How does a binder grip a site where glycines and alanines leave little but backbone to hold? On this bacterial DUF4242 domain-containing protein, such residues lie in helices and loops among hydrophobic, polar and charged side chains.

Target sequence: MPQFVIEREMPGAGKLGPEELKGASQGSCNVLRELGPEIQWVHSYVTDDKIYCVYRAPSEELIRKHAVTAGFPANSIAQVRATIDPTTAE

Starting nanobody: QVQLQESGGGLVQAGGSLRLSCAASGRTSSLYMMGWFRQAPGKEREFVTAIFLRSGVTNYADSVKGRFTISRDNAKNTAYLQMNSLKPEDTAVYYCAGWAFDPDNPGSVTIYWGQGTQVTVSS

All structures and binding effects here are computed rather than measured, and may be mistaken. Numbering is sequential along each chain, and residues belong to the nanobody unless labelled as the target's.

## Step 1: R54K, G107N

Is the R54K/G107N variant likely to gain or lose affinity?

Result: It likely gains affinity and becomes the running best. In CDR2, K54 keeps arginine's packing on target E20 but loses its backbone hydrogen bond. Position 107 in CDR3 remains peripheral, while neighbouring P106 and S108 gain hydrogen bonds to target Q26 and N30, respectively. The loop may sit better, though neither substitution can be credited alone.

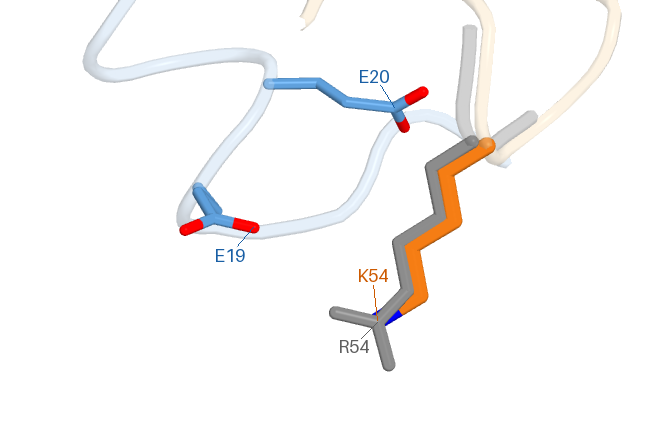
R54K near target E19 and E20, with the old side chain gray, the new one orange and target residues blue. Dashes in these pictures mark polar contacts in a single prediction; only those that persist from model to model count as bonds in the text.

## Step 2: M33R, V109T

Do M33R and V109T improve complementarity at the interface?

Result: Yes, predicted binding improves greatly, and both are carried forward. In CDR1, M33 has no steady contact, whereas R33 hydrogen-bonds to the backbone of target A70 and G71 and packs against target F72. Arginine's long reach and multiple donors plausibly suit this loop's carbonyls. In CDR3, T109 keeps valine's packing on target Q26 and backbone bond to target N30.

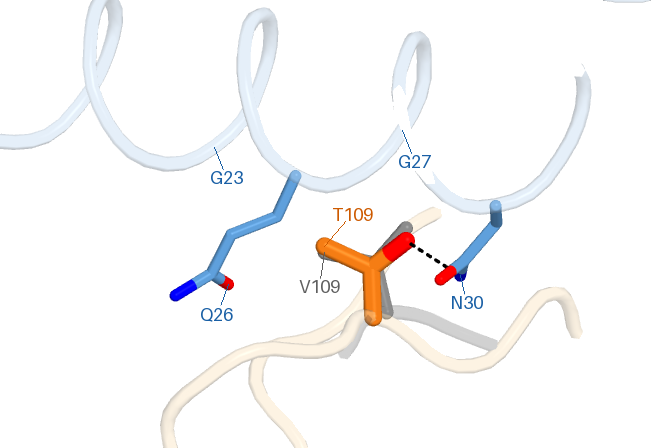
V109T near target Q26, G27 and N30.

## Step 3: Y32N, T109S

Should Y32N with T109S be avoided?

Result: Yes, predicted binding drops sharply. Y32 in CDR1 lies against target G23 and hydrogen-bonds to its backbone, while asparagine hardly reaches it. S109 only grazes target Q26 and N30. Both smaller side chains appear to loosen the hold on this helix, despite new contacts elsewhere.

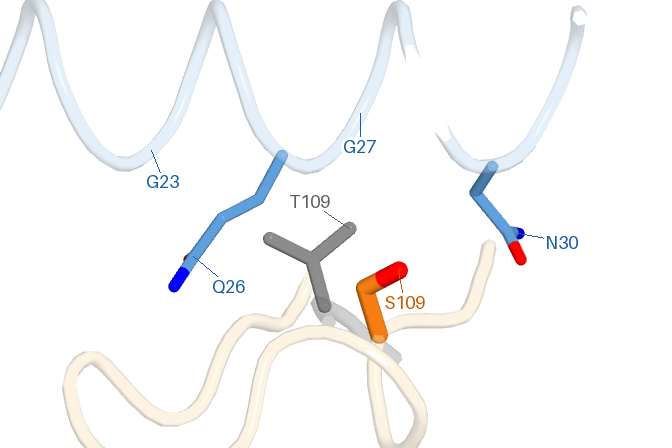
T109S near target Q26, G27 and N30.

## Step 4: R33Y, F101Y

What happens to binding in the R33Y/F101Y variant?

Result: It likely falls steeply. Y33 keeps the bond to target G71 but loses target A70 and F72. In CDR3, Y101 retains phenylalanine's packing on target G23 and Q26 but loses target E19 and K22. Either loss could explain the fall.

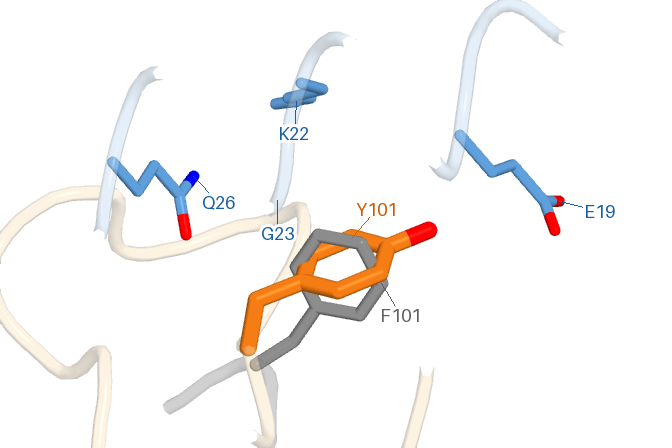
F101Y near target E19, K22, G23 and Q26.

## Step 5: S55Y, N59K

Is the S55Y/N59K version a better binder than the running best?

Result: No, it is predicted to be far poorer. In CDR2, S55 hydrogen-bonds to target E20, while N59 bonds to the backbone of target G71 and rests against target M10 and P73. The variant cannot be placed reliably, so crowding by the larger side chains is only a possible explanation.

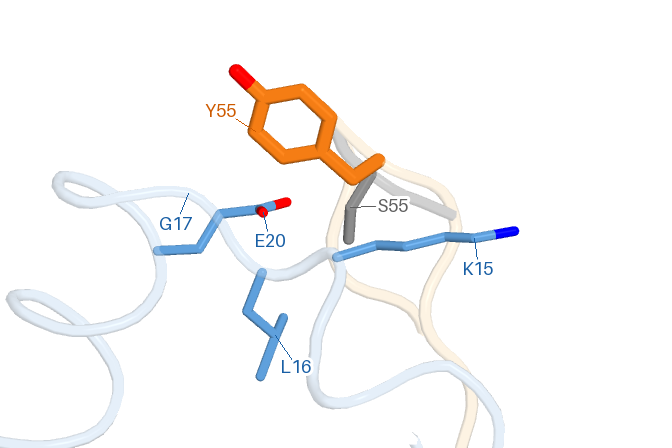
S55Y, overlaid on the earlier design's pose, near target K15, L16 and E20.

## Step 6: S108W, T109I

If S108W and T109I are introduced, does binding go down?

Result: No, it is expected to hold steady, and the running best stays. W108 packs against target Q26, which serine only brushes, and I109 preserves threonine's contacts. N107 gains hydrogen bonds while P106 loses its own, suggesting an even trade within CDR3.

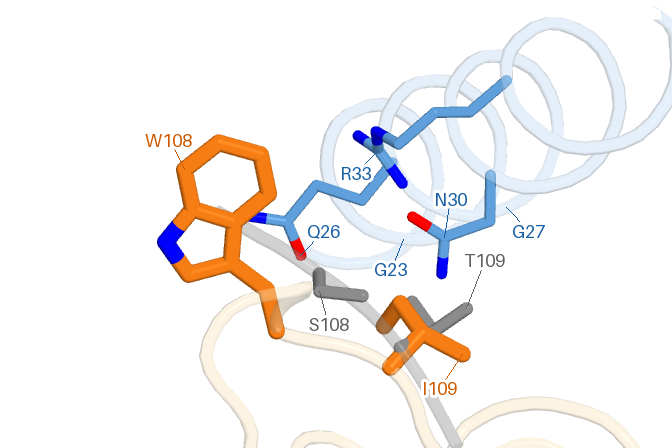
T109I and S108W near target Q26, N30 and R33.

## Step 7: T109V, I111Q

Is the T109V/I111Q variant likely to gain or lose affinity?

Result: Likely neither, so it is set aside. Valine reproduces threonine's contacts with target Q26 and N30, and position 111 in CDR3 makes no steady contact either way. Threonine's hydroxyl seems dispensable, which suggests that M33R drives the gain in step 2.

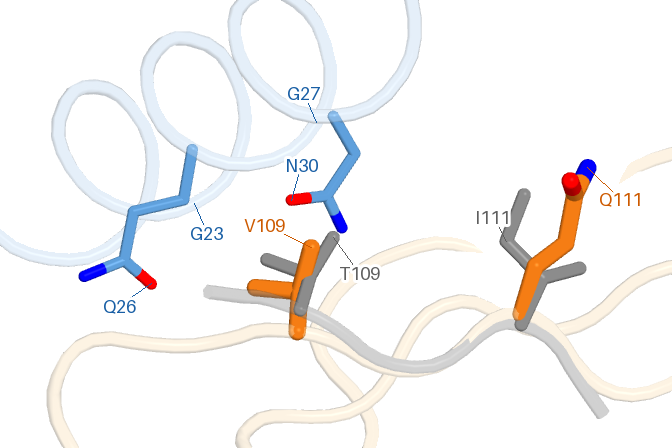
T109V and I111Q with target Q26, G27 and N30.

## Step 8: V57I, N107G

Do V57I and N107G improve complementarity?

Result: No, modelled binding is about unchanged, and neither is kept. In CDR2, I57 adds target K15 to valine's packing on target G12 and L16, while position 107 stays marginal. T109 gains a hydrogen bond to target Q26, but lost contacts at K54 and P106 may offset these additions.

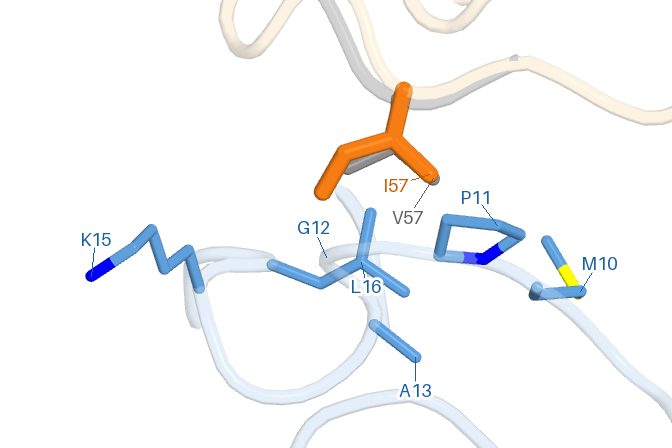
V57I near target G12, K15 and L16.

## Step 9: R33S, F52S

Should R33S with F52S be avoided?

Result: Yes, computed binding drops heavily. F52 in CDR2 nestles against target L16, E20, A24 and F72, and R33 holds the target loop from A70 to F72. Serine is probably too short for either job, although the variant has no trustworthy pose to confirm this.

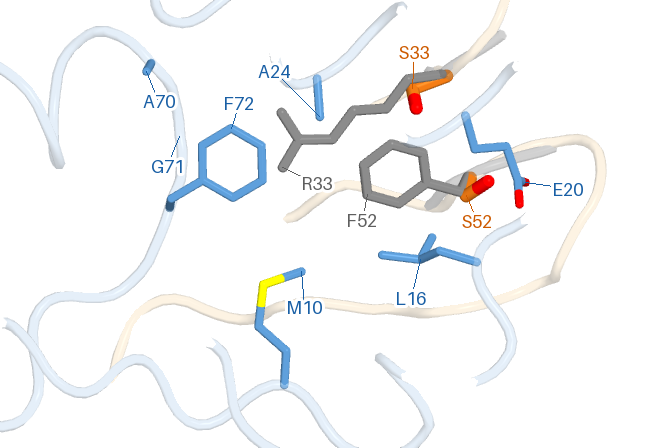
F52S and R33S, overlaid on the earlier design's pose, near target L16, A24, G71 and F72.

## Step 10: K54R, N107G

What happens to binding in the K54R/N107G variant?

Result: It likely stays put, as does the running best. Arginine meets target E20 just as lysine does, and position 107 still skims target Q26. This reverses step 1, so that pair's benefit apparently depends on the surrounding sequence.

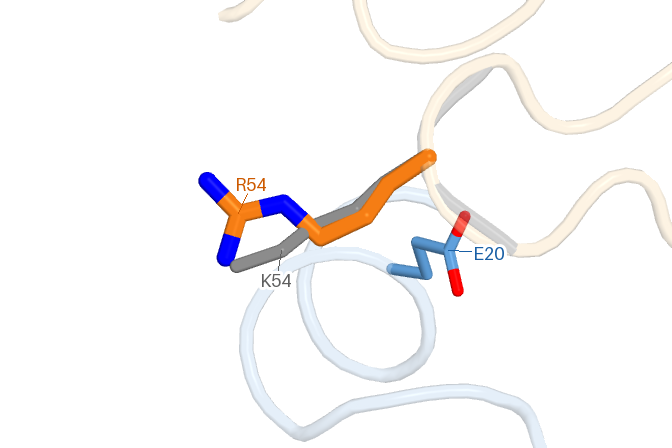
K54R beside target E20.

## Step 11: S55N, V57D

Does the S55N/V57D version bind better than the running best?

Result: No, it is predicted to bind far more poorly. No dependable pose emerges. Aspartate may be costly because it puts a charge where valine meets target G12 and L16, and asparagine may disturb serine's bonds to target E20.

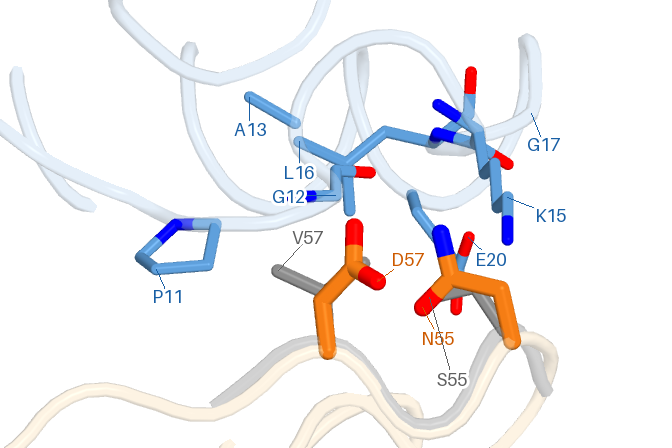
V57D and S55N, overlaid on the earlier design's pose, near target G12, L16 and E20.

## Step 12: R33K, F52H

If R33K and F52H are introduced, does binding go down?

Result: Yes, a large drop is predicted. Lysine keeps the positive charge but scarcely engages target A70, G71 and F72, suggesting that charge cannot replace arginine's hydrogen-bonding geometry. The smaller, more polar H52 keeps target L16 and E20 but loses target A24 and F72.

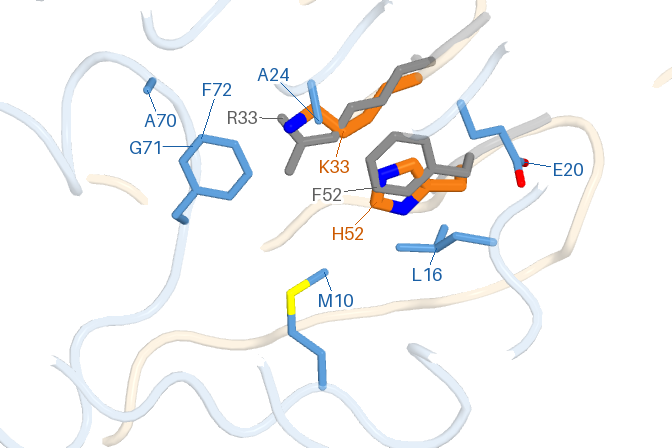
F52H and R33K near target L16, A24, A70, G71 and F72.

## Step 13: V57Y, T109H

Is the V57Y/T109H variant likely to gain or lose affinity?

Result: It likely loses a great deal. Y57 leaves target G12 and L16 for target M10 and P11. H109 packs more widely along the helix and bonds to target N30, but no longer through its own backbone. The rings may be too bulky to preserve the original fit.

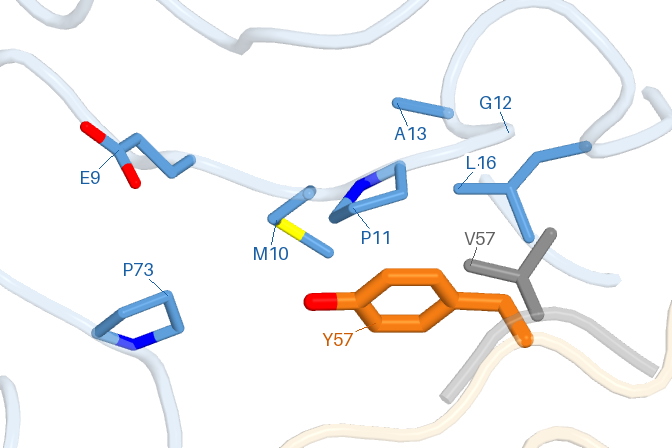
V57Y near target M10, P11, G12 and L16.

## Step 14: S55K, V57L

Do S55K and V57L improve complementarity?

Result: No, predicted binding becomes much worse. Despite its complementary charge, K55 loses serine's hydrogen bonds to target E20, and K54 loses its backbone bond too. L57 keeps valine's contacts and adds target M10, P11 and A13, but this apparently fails to compensate and could itself displace the loop.

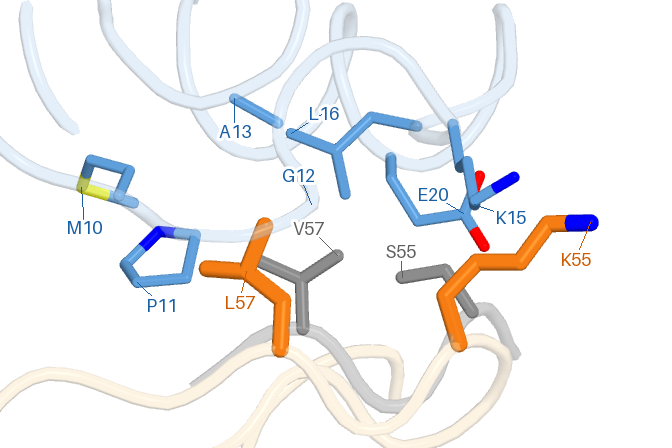
V57L and S55K near target M10, G12, L16 and E20.

## Step 15: V57I, P106V

Should V57I with P106V be avoided?

Result: Not necessarily; the pair is predicted to be neutral, though it is not kept. I57 again adds target K15 while K54 loses hold of target E20. In CDR3, V106 retains proline's bond to target Q26, consistent with a contact made through the backbone.

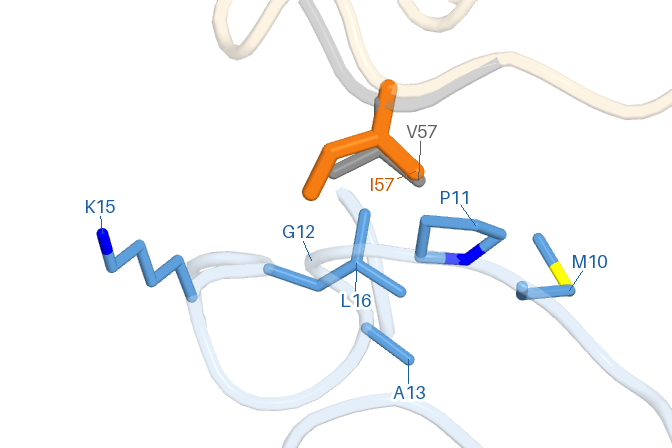
V57I near target G12, K15 and L16.

## Step 16: F52L, S108G

What happens to binding in the F52L/S108G variant?

Result: It likely stays level, leaving the running best in place. L52 keeps target L16 and E20 but loses target A24 and F72, and position 108 remains peripheral. New hydrogen bonds from L53 to target E20 and from N107 to target R33 may balance this and further losses at target Q26. An aromatic ring at 52 thus seems optional here.

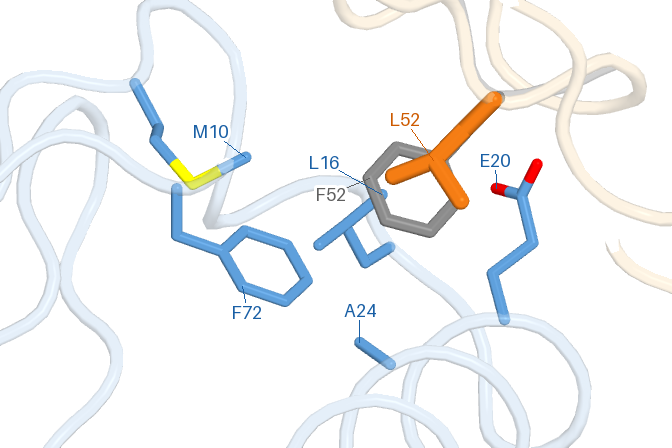
F52L near target L16, E20, A24 and F72.

## The overall best

The best design comes from step 2. It carries M33R, R54K, G107N and V109T, has a confidently modelled interface, and is predicted to bind far better than the start.

Final sequence: QVQLQESGGGLVQAGGSLRLSCAASGRTSSLYRMGWFRQAPGKEREFVTAIFLKSGVTNYADSVKGRFTISRDNAKNTAYLQMNSLKPEDTAVYYCAGWAFDPDNPNSTTIYWGQGTQVTVSS

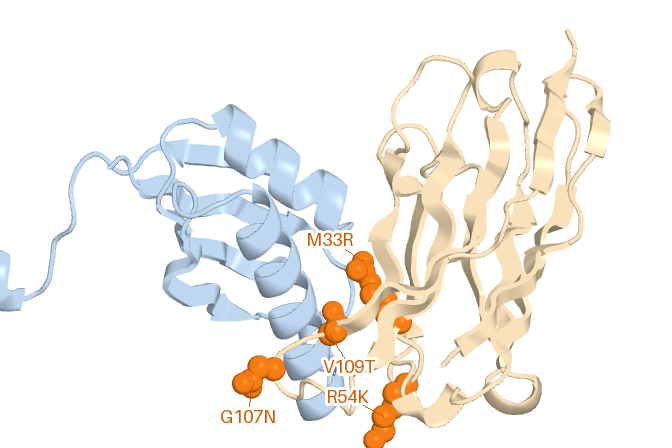
The final complex, with the target pale blue, the binder pale orange and side chains that differ from the start as orange spheres.

The predictions favor a binder that hydrogen-bonds to this target's backbone: R33 and N59 at the loop around target G71, and Y32 at target G23. They also favor hydrophobic packing from F101, phenylalanine or leucine at 52, and valine or isoleucine at 57, with a small serine at 55 bonding to target E20. Position 109 suits the beta-branched threonine, valine or isoleucine, while 54, 106 to 108 and 111 tolerate the alternatives tried.

Because substitutions come in pairs, individual blame is uncertain. Still, the predictions argue against replacing R33, shrinking Y32, making 52 polar, enlarging S55, or placing a charge or ring at 57.